The target was the allene oxide cyclase barrel-like domain-containing protein from Mycolicibacterium phocaicum.

Target sequence: MSTTPGRPAWTSGLPGPGDQFIFSGDVFDRQGGTKLGRTAGQCTTLSGNATSGDVSCTETFILDGGQISVQTLADRAAVFSKGETVPMSIVGGSGKYSKARGDGTVQVPPEVPNQTDANFVLNVLTN

Starting minibinder sequence: DVERIRLHFYLPRSSFIFQSPRTPITAEIKYDRDDDDDDDDWVEATVTIRHGDRESKKTLKVNKKDAPPPFFLPDDDGDVVFFFFDFRRR

Backbone model:
Amino acid sequence: MSTTPGRPAWTSGLPGPGDQFIFSGDVFDRQGGTKLGRTAGQCTTLSGNATSGDVSCTETFILDGGQISVQTLADRAAVFSKGETVPMSIVGGSGKYSKARGDGTVQVPPEVPNQTDANFVLNVLTN
Amino acid sequence: DVERIRLHFYLPRSSFIFQSPRTPITAEIKYDRDDDDDDDDWVEATVTIRHGDRESKKTLKVNKKDAPPPFFLPDDDGDVVFFFFDFRRR
Repeated sequence: MSTTPGRPAWTSGLPGPGDQFIFSGDVFDRQGGTKLGRTAGQCTTLSGNATSGDVSCTETFILDGGQISVQTLADRAAVFSKGETVPMSIVGGSGKYSKARGDGTVQVPPEVPNQTDANFVLNVLTN
Repeated sequence: DVERIRLHFYLPRSSFIFQSPRTPITAEIKYDRDDDDDDDDWVEATVTIRHGDRESKKTLKVNKKDAPPPFFLPDDDGDVVFFFFDFRRR
């Protein structure tokens, strides 16, 4: 047992199936760089318990000229605790991205504790 | 042909909501990091927690290294990372 004293009782058993993490903010070409657009998304825990489980995540990027949407099913700890690079599918888009398909990755950097930065690489098939 | 697009979600202006229908509880953190002041290392966080019929809301400035994680993420030991430590004594 490696629990920290003083943890509020209401955190017991969280997260678990059905619990949802919702996020939104701006996206940039690099940390501290030029704003490219905005994004919002969610991850829902589908299985497991507070220490292990799968999440289903969806996210849409609002960029100049159109939108791109991605999704993944991933190990929650791999993404949010261990900072592993996790694959994603490009499932569609709008505007100039109306035929978007392909794959990508996301990484929540493990070296930035208490921050929720995320780095995405999208490989978008054209035509 | 493949177009490669790199996107960095960086917390200058972001919000996070955790919801659990089972408890129920909702916790929201909104970070204001438009001040990319390299000399300050401080961010403003507005935190709202709803648990049952109760709501609490608090705005504070925290050092970037001490900013709470965005909810209940397990660490390398498998422990759930504590969302708010403002209840800690001493």

All structures and changes in binding described here were predicted by a computational model, and none was measured.

The first variant carried the binder edits R13K and F18R, and its predicted affinity was far lower than that of the starting design, which remained the current lead. Binder R13 had only grazed target S24, G25 and D26, while F18 had rested against target L14, P15 and D19. Replacing the ring with a charged chain may have cost nonpolar contact, but the complex could not be modelled reliably.

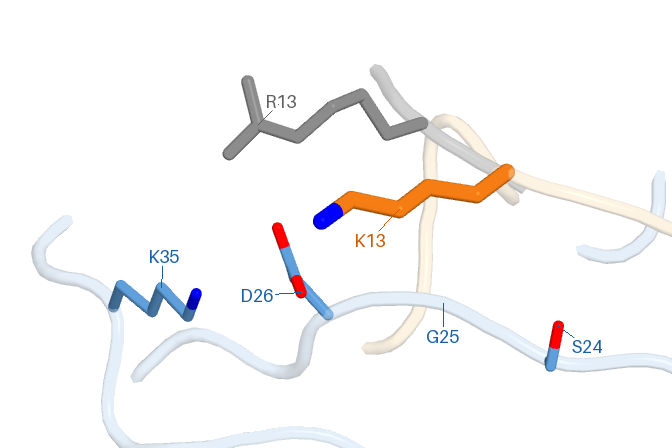
R13K near target S24, G25 and D26, with the old side chain in gray, the new one in orange and target residues in blue. Throughout, dashed lines are the polar contacts of just the one model drawn; a bond that most other predictions lack is treated as absent in the text.

With H8D, Y10W, F16L and Q19P, predicted affinity fell sharply. Binder H8 and Y10 had contacted target F28, F16 had lain against target F21 and F23, and Q19 had paired with the backbone of target Q20. Proline has no amide hydrogen and could have disrupted that pairing, although no dependable placement emerged to test this.

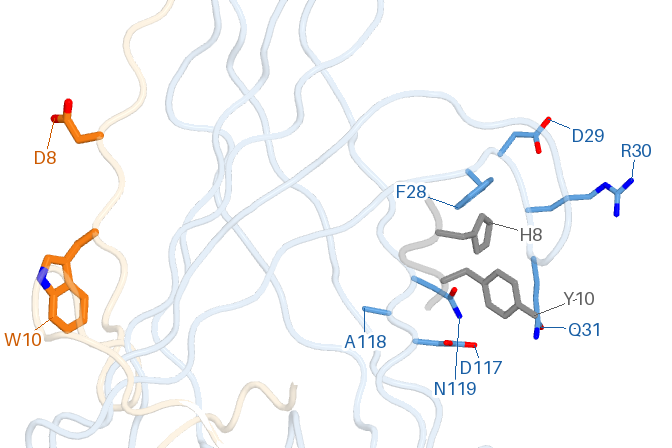
Y10W and H8D overlaid on the earlier pose, near target F28, R30, Q31 and D117.

F16H with P69R also gave much lower predicted affinity. Binder P69 had merely brushed target N114, whereas F16 had engaged target F21, F23 and T116. A polar histidine probably suited that largely aromatic patch less well, but the binding mode was again uncertain.

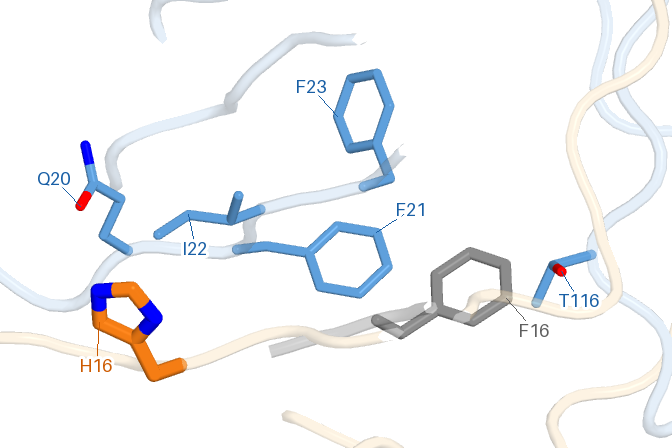
F16H overlaid on the earlier pose, beside target F21, F23 and T116.

D1M and F18Y increased predicted affinity, and this variant became the current lead. Binder Y18 kept contact with target L14 and D19, traded P15 for F21, and hydrogen-bonded to D19, plausibly because tyrosine adds a donor while keeping the ring. M1 lost the hydrogen bonds that D1 had made to target T126. The binder's first strand also slid, moving the backbone pairing of E3 from target V124 to T126, so the gain could not be assigned to one contact.

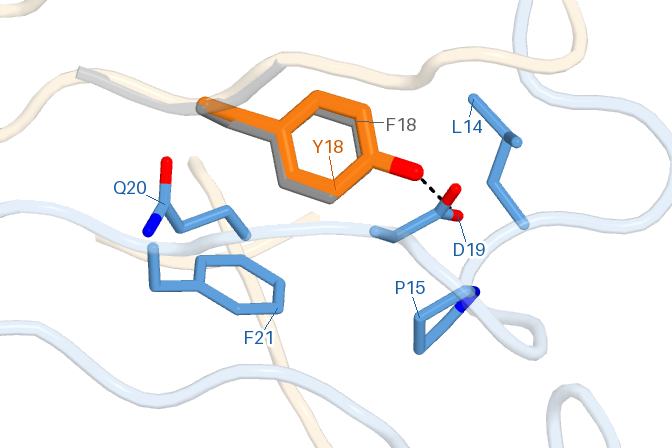
F18Y among target L14, P15, D19 and F21.

The combination of H8P, Y10R, P12D and D86A raised predicted affinity and was carried forward as the current lead. Like Y10, binder R10 paired with the backbone of target F28, but it also formed a salt bridge with target D117 and hydrogen bonds to Q31 and N119. D12 added backbone pairing with target D26, despite bringing a like charge near D117. These gains may have outweighed the looser contact of P8 with target V121. A86 made no lasting contact.

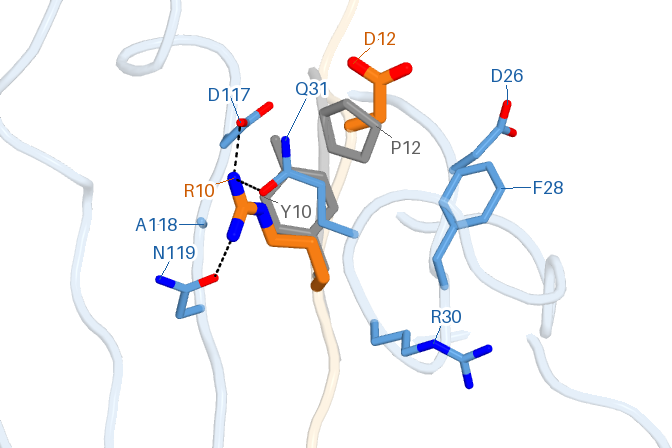
Y10R and P12D near target D26, F28, Q31, D117 and N119.

L11I and L73F left predicted affinity essentially unchanged and were not kept. Binder I11 preserved leucine's contacts with target V27, T39, F61, A118 and F120, suggesting that this hydrophobic site accepted either shape. F73 reached target R76 and F80, with no net benefit.

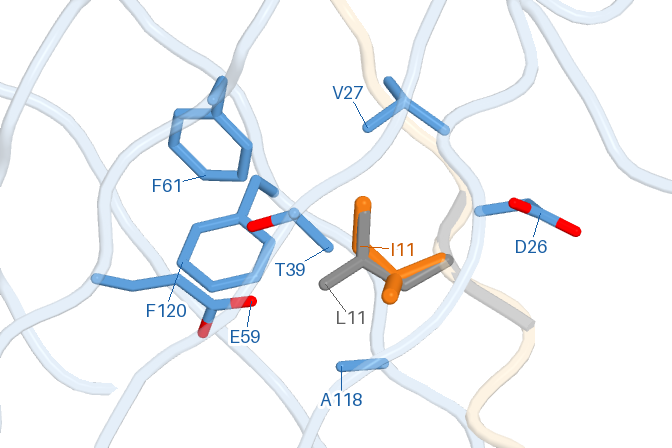
L11I beside target V27, T39, F61, A118 and F120.

For E3L with S15L, predicted affinity was far lower. Binder L15 retained the backbone bond to target S24, but L3 lay against target V124 instead of pairing with T126. The binder shifted, and I5 and L7 lost their backbone bonds to target V124 and L122. This disturbed strand pairing probably contributed to the decrease.

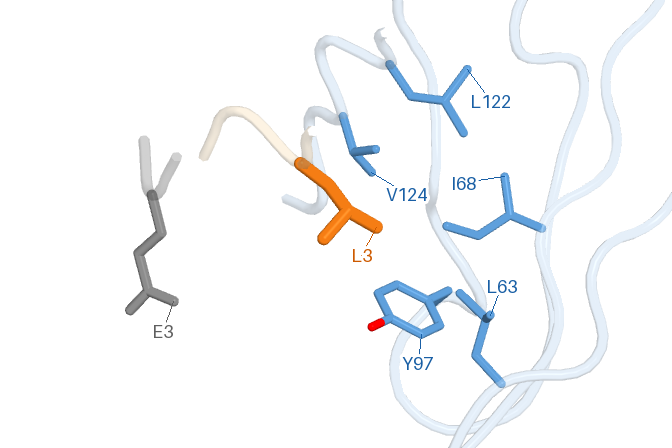
E3L near target I68, Y97, L122 and V124, with the old binder overlaid on the new pose.

Predicted affinity decreased with R4W, F9D, Q19K and R33H. Binder F9 had sat among target V27, L36, F61, L63 and L122 and paired with the backbone of F120. D9 did neither, consistent with the cost of placing a charge in a hydrophobic site. In the shifted pose, W4 contacted target N123 rather than L125, K19 kept only its backbone bonding to target Q20 while touching I22, and H33 lost the bond to target T116.

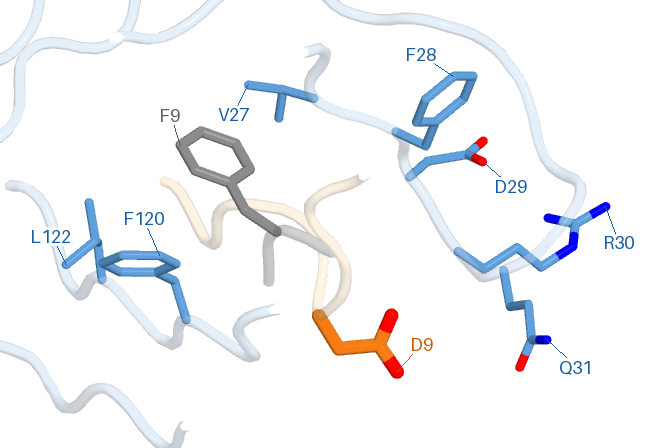
F9D near target V27, F28, F120 and L122.

F87R and R89P made no appreciable difference to predicted affinity, so the current lead stood. Neither position in the binder's helix had made steady contact, and afterwards R87 only skimmed target S81.

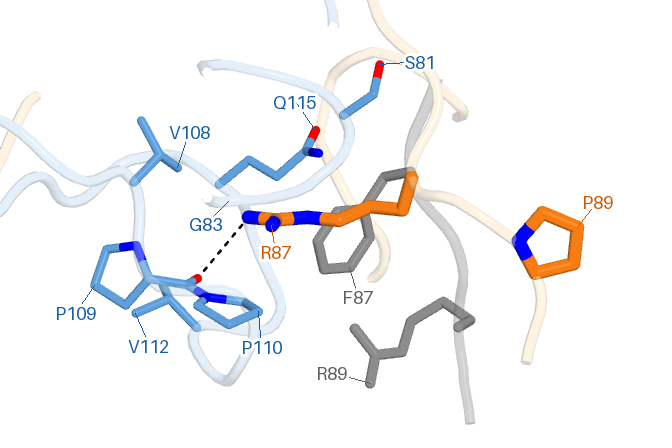
F87R and R89P, with target S81, P109, P110 and Q115.

Predicted affinity was likewise about the same with I5V and D75T, which were set aside. Binder V5 kept the backbone bond to target V124, which would not be expected to need isoleucine's extra carbon. Position 75 made no persistent contact in either model.

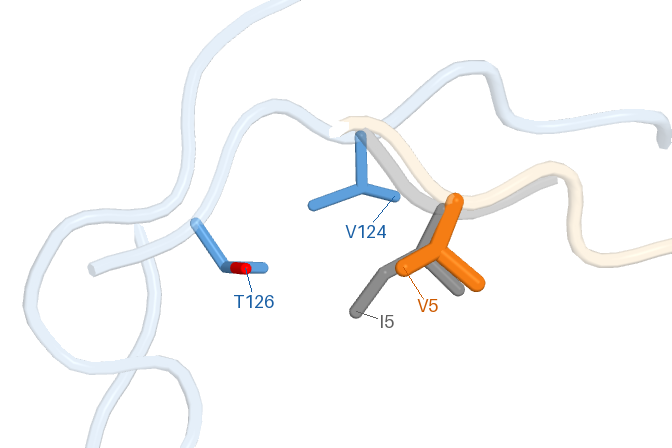
I5V beside target V124 and T126.

S15R with F87A gave higher predicted affinity and became the current lead. Binder R15 made the same backbone bond to target S24 as serine had, and position 87 stayed clear of the target, so the edited residues' contacts did not explain the gain. Elsewhere, binder S20 settled against target D19, while R22 bonded to the backbone of target G16 and contacted P17.

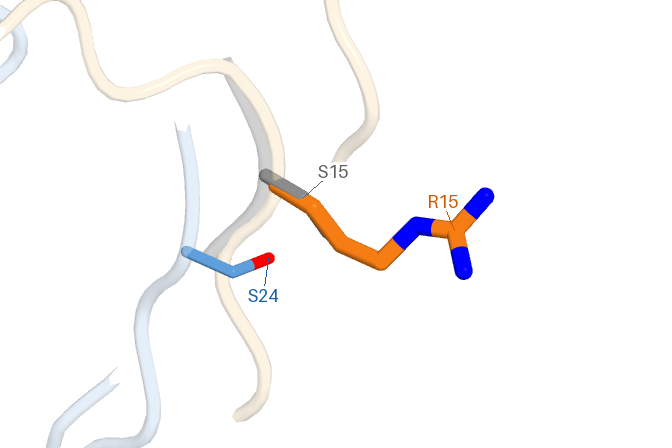
S15R next to target S24.

After R13H and Y31H, predicted affinity dropped steeply. In the current lead, binder R13 lay along target F23, S24 and T116 and formed a salt bridge with E59. The shorter, mostly neutral H13 offered E59 only a hydrogen bond, a likely contributor to the loss. H31 still touched target T116, but the binder moved and its F16 lost contact with target F21 and Q115.

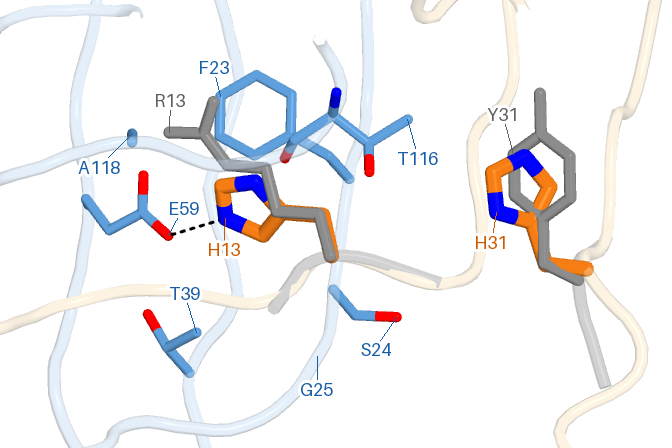
R13H and Y31H near target F23, S24, E59 and T116.

R22T and L73M lowered predicted affinity. Binder R22 had hydrogen-bonded to the backbone of target G16 and P17 and formed a salt bridge with D19. Threonine, short and uncharged, scarcely reached D19. M73 made no steady contact, so the lost arginine interactions were the likelier cause, although the pose also changed.

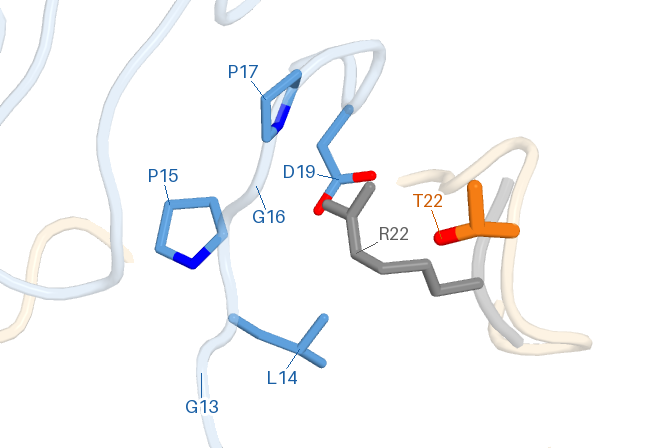
R22T beside target G16, P17 and D19.

The variant with F9L, R13L, F71L and V81L had lower predicted affinity. Binder L9 kept target V27, F61 and L122 but no longer reached L36 or L63, and L13 gave up the salt bridge to target E59. L71 lost contact with target F21, while L81 lay away from the target. In the altered pose, binder L11 also left target V27 and F61. Any of these losses could have contributed.

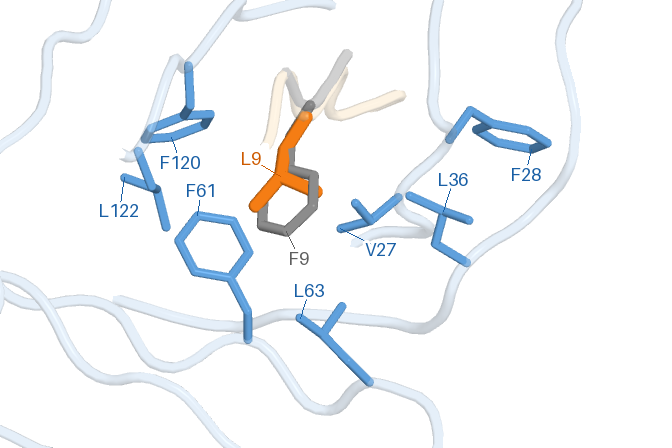
F9L among target V27, L36, F61, L63 and L122.

R13K with F82Y produced a large decrease in predicted affinity. Although still positive, binder K13 lost the interactions with target E59, F23 and T116 and only glanced off S24, G25 and D26. Y82 lost phenylalanine's contacts with target T11 and L14. The first strand slipped back, pairing binder E3 with target V124 again. Charge alone thus seemed insufficient at position 13, though this edit was never tested by itself.

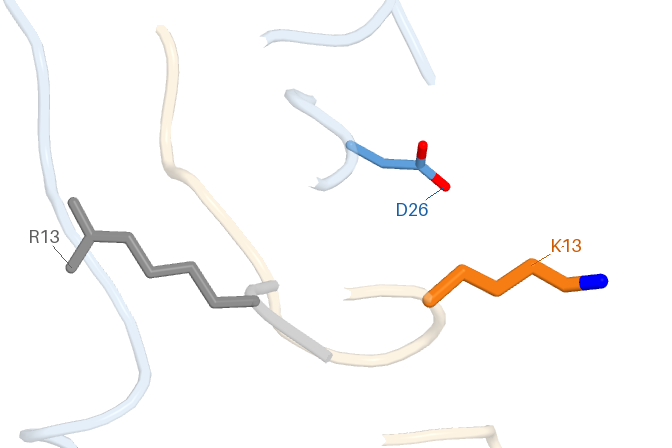
R13K near target D26, with the old binder overlaid on the new pose.

V2S and I25E had little effect on predicted affinity and were not adopted. Binder S2 lost valine's contact with target L125, while E25 still lay against target W10, presumably through its methylene groups. Binder R10 lost its salt bridge to target D117, but new contacts of binder T23 and I49 with target W10 may have compensated.

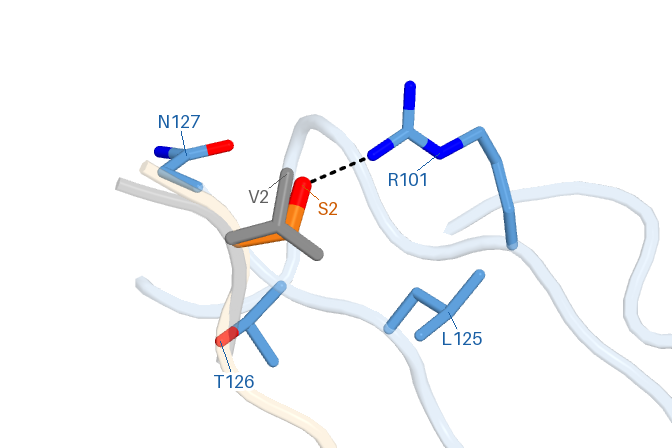
V2S near target L125, T126 and N127.

The best design overall carried D1M, H8P, Y10R, P12D, S15R, F18Y, D86A and F87A. Its interface was modelled with confidence, and its predicted affinity was far higher than that of the starting design.

Final minibinder sequence: MVERIRLPFRLDRSRFIYQSPRTPITAEIKYDRDDDDDDDDWVEATVTIRHGDRESKKTLKVNKKDAPPPFFLPDDDGDVVFFFFAARRR

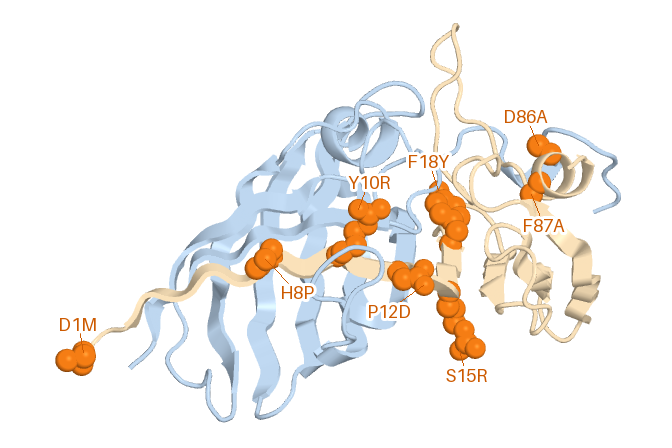
The final complex, with the target in pale blue, the binder in pale orange and side chains that differ from the start as orange spheres.

The predictions favored a long binder strand paired with two target strands, with binder positions 3 to 11 bonding along target T126 to A118 and positions 10 to 19 along target F28 to Q20. They favored phenylalanine at binder position 9 and leucine or isoleucine at 11 for the hydrophobic surface around target V27 and F61, and phenylalanine at 16 against target F21 and F23. The preferred polar partners were binder R13 for target E59, R22 and Y18 for target D19, and R10 near target D117, whose salt bridge appeared less essential. Binder positions 2, 5, 25, 75, 87 and 89 tolerated substitution.

Because edits were always combined, these individual preferences remained inferences. The predictions argued against replacing binder R13, even with lysine, putting a charged or smaller residue at 9, substituting F16, shortening R22, or disturbing the backbone pairing at the start of the strand.